The surface this antibody Fv covers on ribonuclease VapC, from Pseudomonadota, is mostly helical: a stretch with a turn in it that mixes charged and hydrophobic side chains, plus a small patch near the N-terminus. Every structure and binding effect described here is a computed prediction, not a measurement.

Target sequence: MVVVDTCGWIEWLIDGALAENFKPWLADTEQLLVPTSIQFELYKWVKRERGEVAALETVAWTEQGKVIALDSNIALLAADLALHYRLSFADAIIYASARQHGAELITADDHFEGLDCVTFFRYTGK

Starting design: VH: QVQLQQSGAELVRPGTSVKISCKASGYDLTNLGIGWVKQRPGHGLEWIGDILPYYGYINYNEKFKGKATLTADTSSSTAYMQLSSLTSEDSAVYFCATGLILGYYWGQGTTLTVSS VL: DIQMTQSSSSFSVSLGDRTTITCKASEDTSFGRAWFQQKPGNAPRLLISGTSSLQTGVPSRFSGSGSGKDYTLSITSLQTEDVATYYCQQFGDKFGTFGGGTKLEIK

In silico complex, binder last:
Amino acid sequence: MVVVDTCGWIEWLIDGALAENFKPWLADTEQLLVPTSIQFELYKWVKRERGEVAALETVAWTEQGKVIALDSNIALLAADLALHYRLSFADAIIYASARQHGAELITADDHFEGLDCVTFFRYTGK
Amino acid sequence: QVQLQQSGAELVRPGTSVKISCKASGYDLTNLGIGWVKQRPGHGLEWIGDILPYYGYINYNEKFKGKATLTADTSSSTAYMQLSSLTSEDSAVYFCATGLILGYYWGQGTTLTVSS
Amino acid sequence: DIQMTQSSSSFSVSLGDRTTITCKASEDTSFGRAWFQQKPGNAPRLLISGTSSLQTGVPSRFSGSGSGKDYTLSITSLQTEDVATYYCQQFGDKFGTFGGGTKLEIK
């Protein structure tokens, strides 16, 4: 099971420098978990950049995985992880969602670099 | 890998209707957002509306409400735009385009000529 | 609704020159901005999204910049293949609005 962070979805959508790194994980929808906080971030970003129909299309793609809501168990774990690792609210929810489900977090966000159960891809040339 | 193939040029009389098709390949039309754009010489590009079958989503530019009707047939992977009550102002090239994935894919365009 | 103004309908330019095309929006919003290239007989091609992000396969001589209501497309070292019409676009709550276009011609 994997959670692909918002940055990984965006890299795939725009055919960015790391698109090929994230594509294998996004292609395996049977193993894909999608926190609703990632749906929020994708909808907002895509609507701003590409308009509402593109944003709704993106959310429809995320629904091919297993969508997981922010519940009390994830919220409390996220608070603990935020305190321990000094993660932002959004990052802590994403990481807690992955940890609660025994999933690997796949990301290019360096706030997660070196954390347990995280696969981190670094942008080159930046 | 999305490819959009539009129907051929149309020559029609004022007051009639025309239906322009846009066939998608490479992705399931159900999950594909299709936008429609009008281009007249000297008038640039003008957005008409969007359709996304997955949510039953259709959105129109206010200027084209009542003029354009967007539909989709997911079994044939074809989106349609019907233009009604045609006038010479409707003579243009019409494009379908994706709004998403891998940076906007456009159809080749359909020339509509409305002539008495 | 947002109105987009491209102040020049055409430019005559020399090969190898730097060219700048400008676009002005009627409103300053957080919504994204894009530039399209269209050659005669073809559909538009996306060059830049998010004001300055080059699309894959677009030559690095193209760049975008701007803030507020004003933004630009720059082409350094103009080449013959860059002769085209260029459109700006800005998104809003409903849809993206295009500018009127700017045609580049060779002197």
């Amino acid at each position: 099971m994997v959670v692909v962070d918002t940055c990984g979805w965006i890299e795939w959508l725009i055919d960015g420098a790391l698109a090929e790194n994230f594509k294998p994980w996004l292609a395996d929808t049977e193993q894909l978990l999608v926190p609703t906080s990632i749906q929020f971030e994708l909808y907002k970003w895509v609507k701003r950049e590409r308009g509402e129909v593109a944003a709704l299309e993106t959310v429809a793609w995320t629904e091919q995985g297993k969508v997981i809501a922010l519940d009390s168990n994830i919220a409390l774990l996220a608070a603990d992880l935020a305190l321990h690792y000094r993660l932002s609210f959004a990052d802590a929810i994403i990481y807690a969602s992955a940890r609660q489900h025994g999933a690997e977090l796949i990301t290019a966000d360096d706030h997660f670099e070196g954390l347990d159960c995280v696969t981190f891809f670094r942008y080159t040339g930046k | 890998q999305v490819q959009l193939q539009q129907s051929g040029a149309e020559l029609v009389r004022p007051g009639t209707s025309v239906k322009i098709s846009c066939k998608a390949s490479g992705y399931d039309l159900t999950n594909l957002g299709i936008g429609w754009v009008k281009q007249r010489p000297g008038h640039g590009l003008e957005w008409i509306g969007d359709i996304l079958p997955y949510y039953g989503y259709i959105n129109y530019n206010e200027k084209f409400k009542g003029k354009a009707t967007l539909t989709a047939d997911t079994s044939s992977s074809t989106a349609y735009m019907q233009l009604s009550s045609l006038t010479s102002e409707d003579s243009a090239v019409y494009f379908c385009a994706t709004g998403l994935i891998l940076g906007y894919y456009w159809g080749q365009g359909t020339t509509l000529t409305v002539s008495s | 609704d947002i109105q987009m103004t491209q102040s020049s309908s055409s430019f005559s330019v020399s090969l190898g020159d730097r060219t700048t095309i400008t676009c002005k929006a009627s409103e300053d919003t957080s919504f994204g901005r894009a530039w399209f290239q269209q050659k005669p007989g073809n559909a538009p091609r996306l060059l830049i999204s998010g004001t300055s992000s080059l699309q894959t396969g677009v030559p690095s001589r193209f760049s975008g910049s701007g803030s507020g209501k004003d933004y630009t497309l720059s082409i350094t070292s103009l080449q013959t293949e860059d002769v085209a019409t260029y459109y700006c676009q800005q998104f809003g709550d409903k849809f993206g609005t295009f500018g009127g276009g700017t045609k580049l011609e060779i002197k």

HC and LC mark the antibody's heavy and light chains, numbered sequentially along each chain. Each trial edits the current lead and is compared with it.

Trial 1 combines HC L102I and LC F91Y, one in each CDR3. HC L102 forms a backbone hydrogen bond with target L13 and rests on D15, while LC F91 covers the target's E49, R50 and G51. The pair is predicted to be very harmful, and no reliable pose emerges. Isoleucine branches next to the backbone and might disturb that hydrogen bond, but the two edits cannot be separated here.

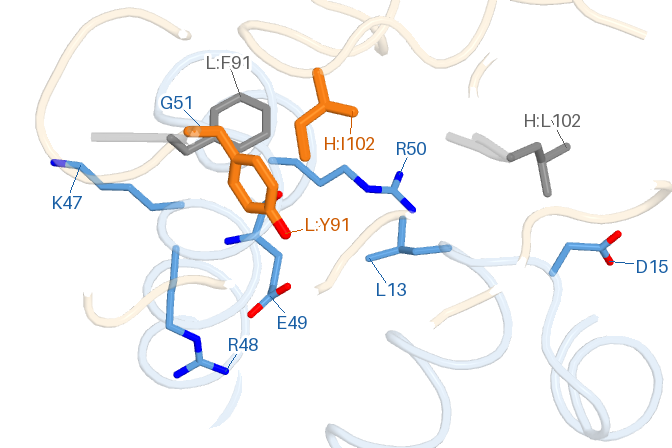
LC F91Y and HC L102I overlaid on the earlier pose near target L13, D15 and E49 to G51, with old side chains gray, new ones orange and target residues blue. Throughout, dashed lines are the polar contacts of just the one model drawn; the text counts only contacts that most of the models share.

Trial 2 makes HC Y57N and LC T56S. HC Y57, in CDR-H2, hydrogen-bonds to target E52 and lies against E52, V53 and L56; LC T56 only grazes target D15. The prediction is strongly harmful, with no dependable placement of the antibody. The tyrosine is the likelier loss, since asparagine has neither its reach nor its broad packing face.

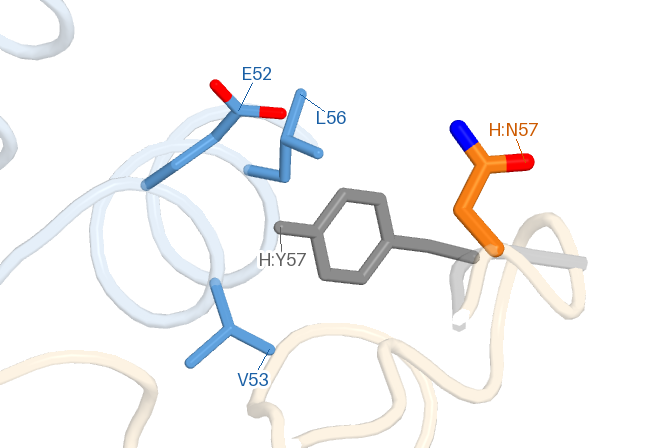
HC Y57N overlaid on the earlier pose, with target E52, V53 and L56.

Trial 3 pairs HC N31L with LC S53T. HC N31, in CDR-H1, brushes target E57, A60, W61 and Q64, and LC S53 has no lasting contact. These edits are predicted to be helpful, and both enter the current lead. HC L31 now packs against target A60, W61 and Q64, and HC Y55 picks up target E63. LC T53 still makes no steady contact, so the probable explanation is that leucine suits the greasy alanine and tryptophan patch better than a polar amide does.

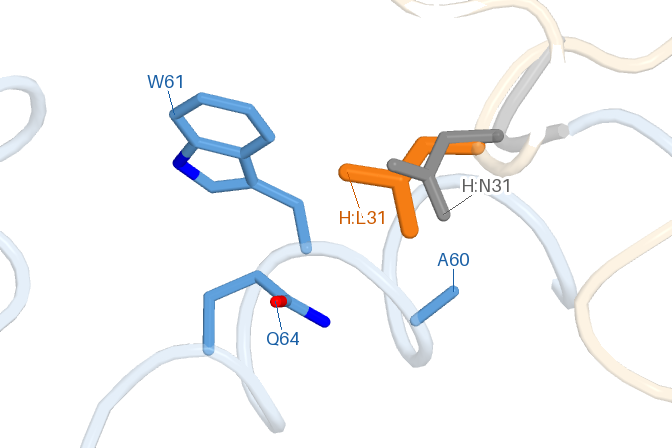
HC N31L with target A60, W61 and Q64.

In trial 4 the edits are HC Y54T and LC S49Q. HC Y54 sits on target A60 and E63 and hydrogen-bonds to the glutamate, while the framework residue LC S49 lightly touches target E49 and R50. Together they are predicted to be very harmful, leaving the pose uncertain. Threonine may be too short to reach E63, and glutamine may crowd the space beside R50.

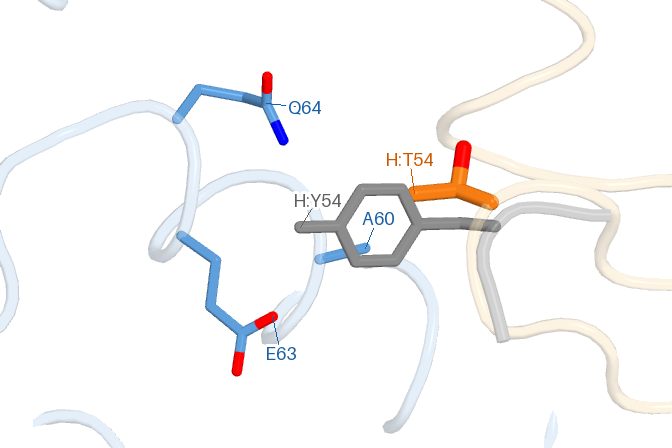
HC Y54T overlaid on the earlier pose, with target A60, E63 and Q64.

Trial 5 brings in HC L32K, HC G99S, LC S30E and LC F91Y. Contacts are faint for HC L32 with target E57, HC G99 with target R50 and A54, and LC S30 with target R48. LC F91 covers target E49 to G51. The set is predicted to be helpful, and all four are carried forward.

HC K32 forms a salt bridge with target E57, and HC S99 hydrogen-bonds to the same glutamate while packing on A54. LC Y91 keeps the ring contacts and adds a hydrogen bond to the target's E49 backbone; LC E30 still only skims R48. Supplying partners for these polar target groups plausibly outweighs some packing lost by HC Y27 and Y57, though no single edit can claim the gain. Since tyrosine is accommodated at LC 91, suspicion for trial 1 shifts toward HC L102I.

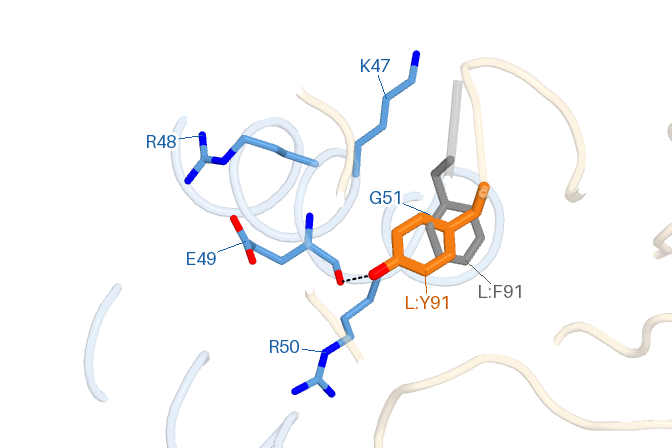
LC F91Y with target K47 through G51.

Trial 6 tries HC K32L, Y55F, L100F and L102K. HC K32 holds the salt bridge to target E57. HC Y55 lies on target L56, A60 and E63, hydrogen-bonding to E63 and the A60 backbone. HC L100 packs on target R50 and bonds to it through its backbone, and HC L102 meets target W12, L13 and W61, with its backbone bond to L13.

The combination is predicted to be harmful. The salt bridge goes, HC F55 keeps only packing, HC F100 shifts to target E57 and W61, and HC K102 retains just W12. CDR-H3 losing its hold on R50 and L13 is one reasonable explanation.

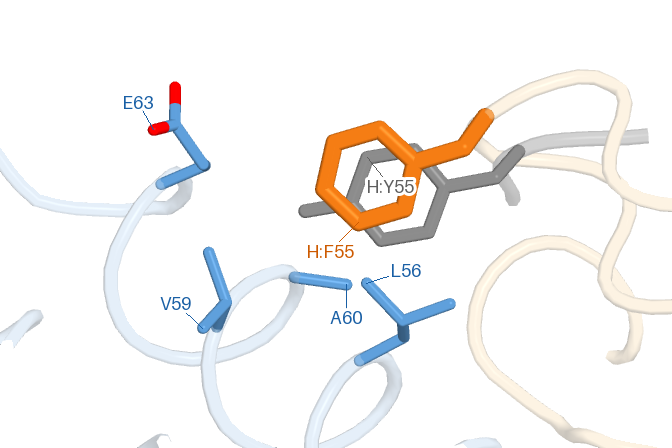
HC Y55F with target L56, V59, A60 and E63.

Trial 7 takes HC Y55F with LC F31Y. HC Y55 has the contacts just described, and LC F31, in CDR-L1, lies against target K47 and R48. This is predicted to be harmless but no improvement, so the current lead stays. HC F55 gives up its hydrogen bonds and packs on target L56, V59 and A60, while LC Y31 keeps the same neighbors. Some polar contacts shift elsewhere, including loss of the HC K32 salt bridge. At both edited positions, the ring seems to matter more than the hydroxyl.

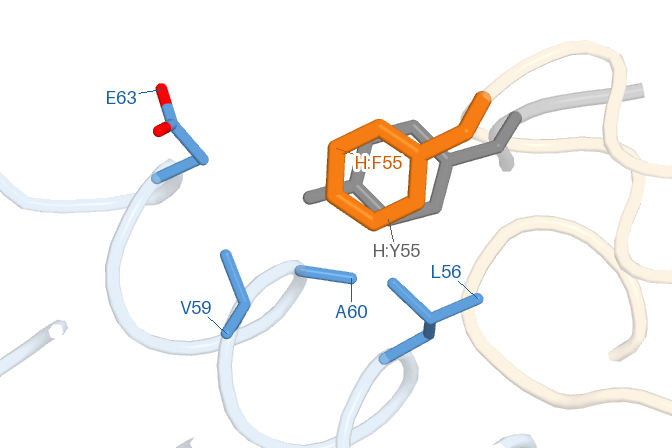
HC Y55F beside target L56, V59, A60 and E63.

Trial 8 couples HC Y55F, again at the tyrosine on target L56, A60 and E63, with HC P53Q, at a CDR-H2 proline with no steady target contact. The prediction is helpful, and both edits join the current lead. HC F55 settles on the hydrophobic L56, V59 and A60, HC Y57 regains packing on target E52, and the HC K32 salt bridge lapses. HC Q53 makes no steady contact either. Removing proline might let the loop relax, but the contacts do not really explain why this pair beats the previous one.

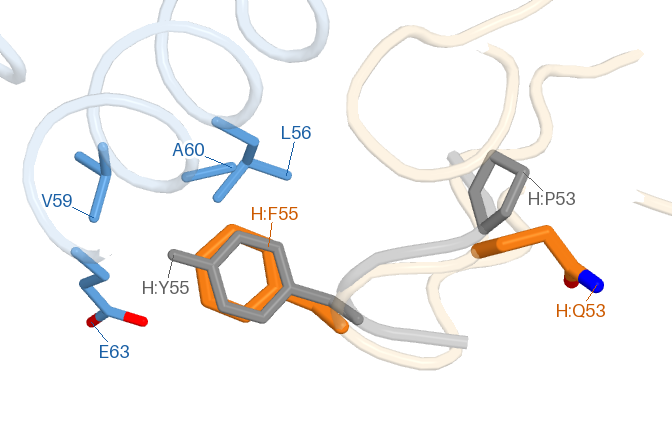
HC Y55F and P53Q with target L56, V59, A60 and E63.

Trial 9 consists of HC Y54R, S99Q and L102F, plus LC F31Y. HC Y54 engages target A60 and E63, HC S99 fits against target V53 and A54 while bonding to E57, HC L102 holds target W12 and L13, and LC F31 lies on target K47 and R48. The group is predicted to be severely harmful, without a trustworthy pose. LC F31Y was tolerated earlier, which points toward the heavy chain, where larger residues at 99 and 102 may overfill CDR-H3's space.

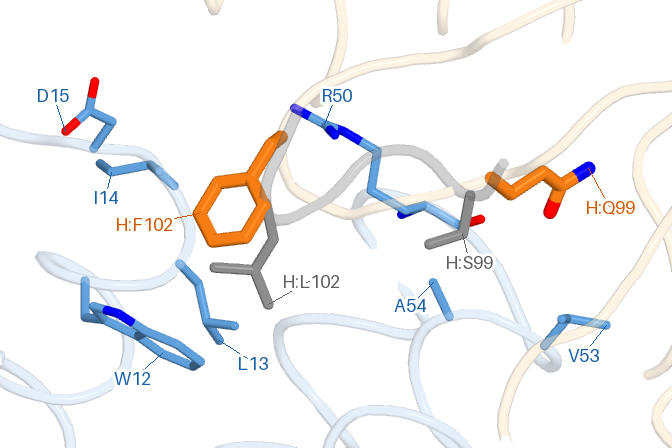
HC L102F and S99Q with target W12 to D15, R50, V53 and A54.

For trial 10 the edits are HC N59K and LC D93W. HC N59 has no regular target contact, whereas LC D93, in CDR-L3, forms a salt bridge with target K47. A very harmful effect is predicted, and the pose is unresolved. Replacing the lysine's charge partner with a bulky neutral ring is the more obvious suspect.

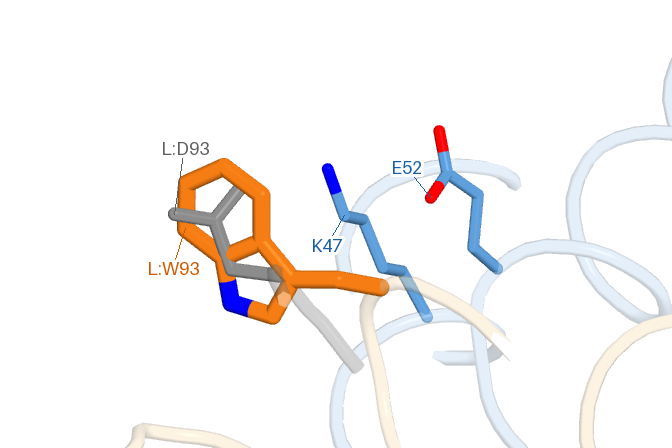
LC D93W overlaid on the earlier pose, with target K47 and E52.

Trial 11 makes HC G33I and D50E. HC G33 hydrogen-bonds through its backbone to target E57, and HC D50 packs against target V53. These are predicted to be very harmful. HC I33 touches V53 but loses the E57 bond, HC E50 hardly reaches V53, and HC L52 loses its packing on E57. The added bulk probably denies the target helix its close approach.

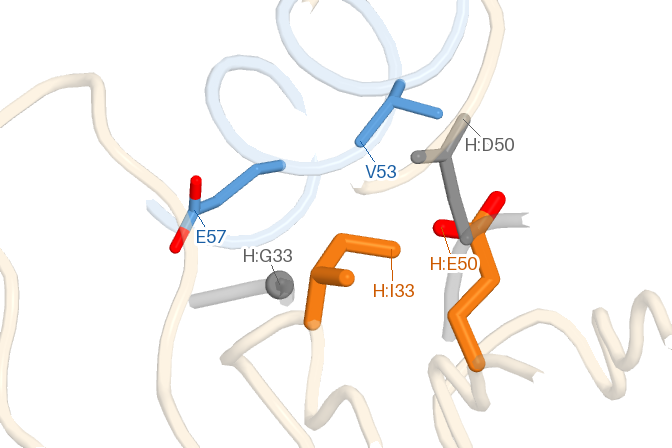
HC G33I and D50E with target V53 and E57.

Trial 12 changes CDR-L1 with LC E30Y and G32L. LC E30 now packs on target R48, and LC G32 makes a backbone-to-backbone hydrogen bond with that arginine. The result is predicted to be strongly harmful. The antibody adopts a different pose, with neither new residue steadily touching the target. A backbone bond needs close approach, which leucine in place of glycine may prevent, although the tyrosine could contribute.

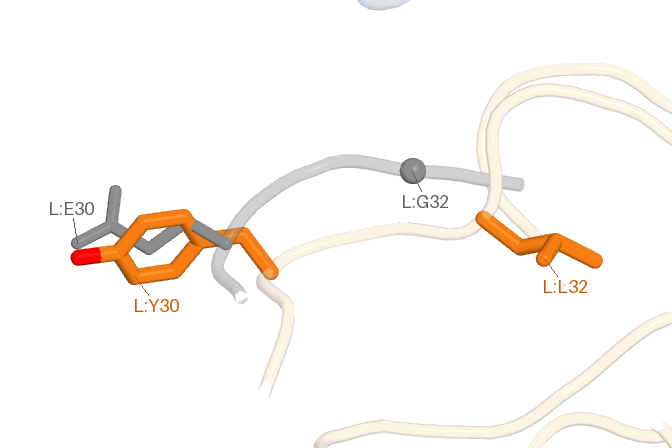
LC G32L and E30Y, with the old binder overlaid on the new pose and no target residue near enough to draw.

Trial 13 applies HC L31P, Y57L and I101V with LC E30K. HC L31 contacts target W61 and Q64, HC Y57 target E52 and L56, HC I101 target L13, R50 and A54, and LC E30 target R48. The prediction is very harmful, and no convincing complex forms. Any edit could be responsible: proline constrains the backbone, leucine cannot hydrogen-bond to E52, valine fills less space, and lysine puts a positive charge beside an arginine.

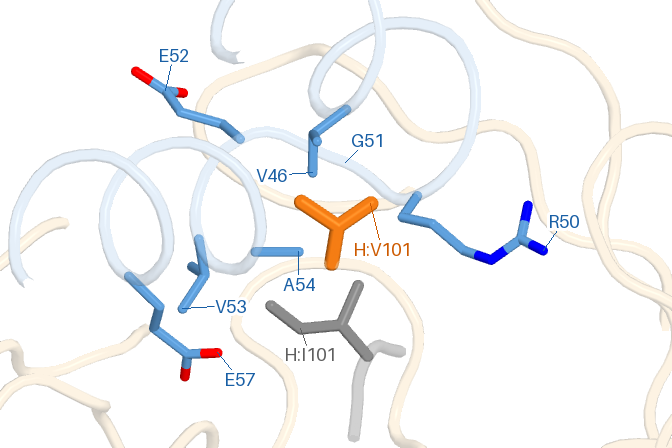
HC I101V overlaid on the earlier pose, with target V46, R50 to A54 and E57.

Trial 14 uses HC L52I, Y57S and L102Y with LC G92R. HC L52 rests on target L56 and E57, HC Y57 on target E52 and L56, and HC L102 on target W12 and L13; LC G92 makes no stable contact. This set is predicted to be very harmful, with no reliable pose. Blame cannot be assigned, but it fits the earlier pattern of losses whenever HC Y57 or L102 is replaced.

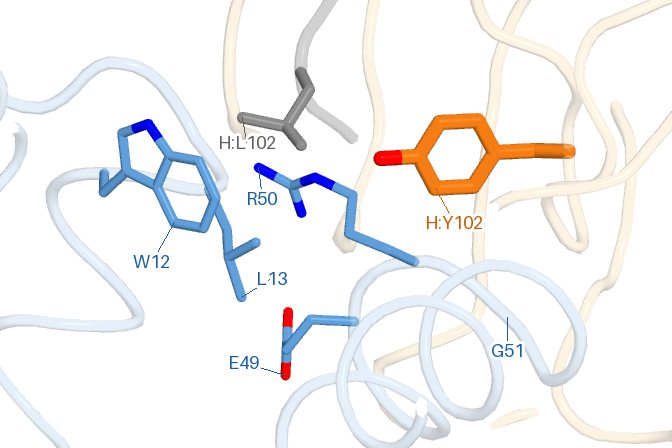
HC L102Y overlaid on the earlier pose, with target W12, L13 and E49 to G51.

Trial 15 reverses two earlier edits with HC K32L and LC T53S. In the current lead, HC K32 only grazes target E57 and LC T53 only grazes target R50. Reverting them is predicted to be harmful. Both replacements also make only light contact, but HC Y54 loses its hydrogen bond to target E63 and HC I101 its packing on R50, while other packing appears. Lysine may complement the acidic E57 even without a steady salt bridge, though the local contacts leave this unexplained.

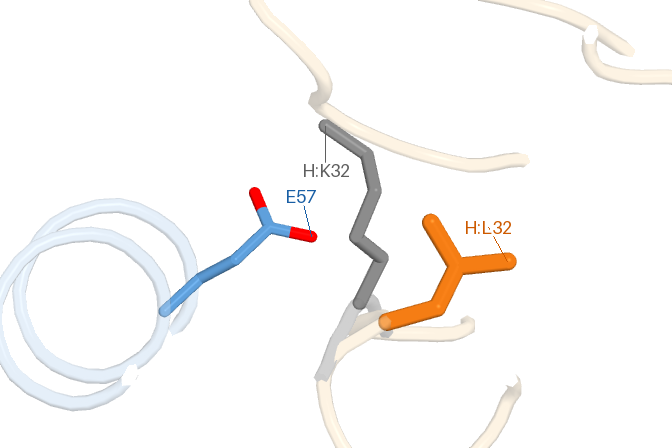
HC K32L with target E57.

Trial 16 combines HC Y57R and LC Y91F. HC Y57 hydrogen-bonds to target E52 and packs on E52 and L56; LC Y91 covers target E49 to G51 and bonds to the E49 backbone. The pair is predicted to be very harmful. HC R57 makes a salt bridge with E52 but leaves L56, LC F91 loses E49, and HC L102 loses its backbone bond to target L13. Phenylalanine at LC 91 served in the earlier leads, so a fair inference is that charge pairing cannot replace the ring at HC 57.

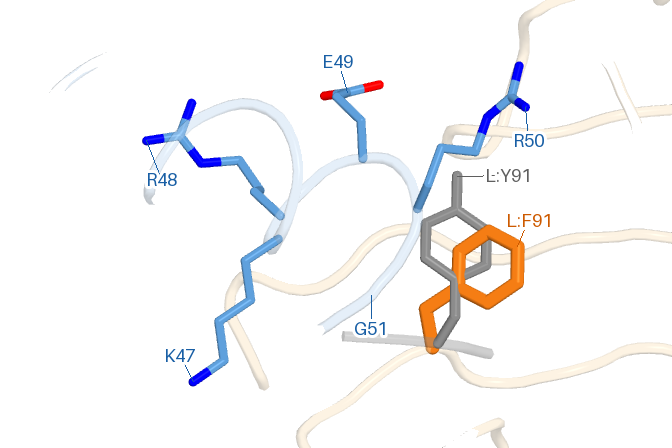
LC Y91F with target K47 through G51.

The best design overall is the one from trial 8, predicted to be far better than the start and to have a confidently modelled interface. It carries HC N31L, L32K, P53Q, Y55F and G99S, and LC S30E, S53T and F91Y.

Final design: VH: QVQLQQSGAELVRPGTSVKISCKASGYDLTLKGIGWVKQRPGHGLEWIGDILQYFGYINYNEKFKGKATLTADTSSSTAYMQLSSLTSEDSAVYFCATSLILGYYWGQGTTLTVSS VL: DIQMTQSSSSFSVSLGDRTTITCKASEDTEFGRAWFQQKPGNAPRLLISGTSTLQTGVPSRFSGSGSGKDYTLSITSLQTEDVATYYCQQYGDKFGTFGGGTKLEIK

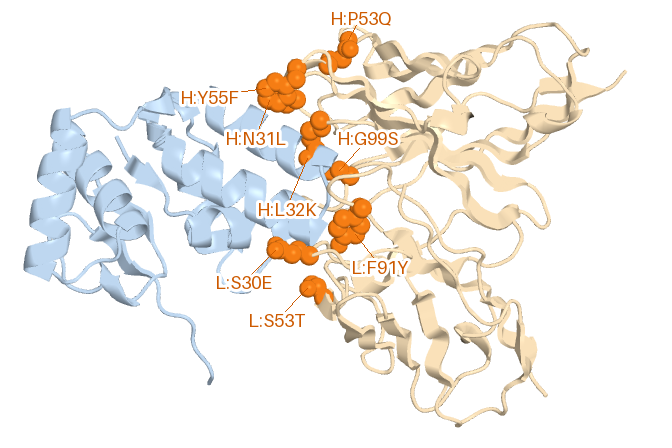
The whole final complex, with the target pale blue, the binder pale orange and side chains that differ from the start as orange spheres.

For this target, the predictions favor hydrophobic side chains along the exposed helix face: leucine at HC 31 for target W61, and an aromatic ring at HC 55 for target L56, V59 and A60. They favor tyrosines at HC 54 and 57, which both pack and hydrogen-bond to target E63 and E52. Target E57 is well served by a small serine at HC 99 and the backbone of HC G33, with lysine nearby at HC 32. In CDR-H3, the aliphatic HC L100, I101 and L102 cover target R50, A54, W12 and L13.

Around the target's K47 to G51 turn, the favored arrangement is aspartate at LC 93 for K47, an aromatic at LC 31, glycine at LC 32 for the backbone bond to R48, and tyrosine at LC 91. Because every trial combined edits, these remain inferences, but the predictions argue against adding bulk at the two contact glycines, removing the LC D93 charge, or replacing HC Y54, Y57 or L102, even with a close relative such as isoleucine for leucine.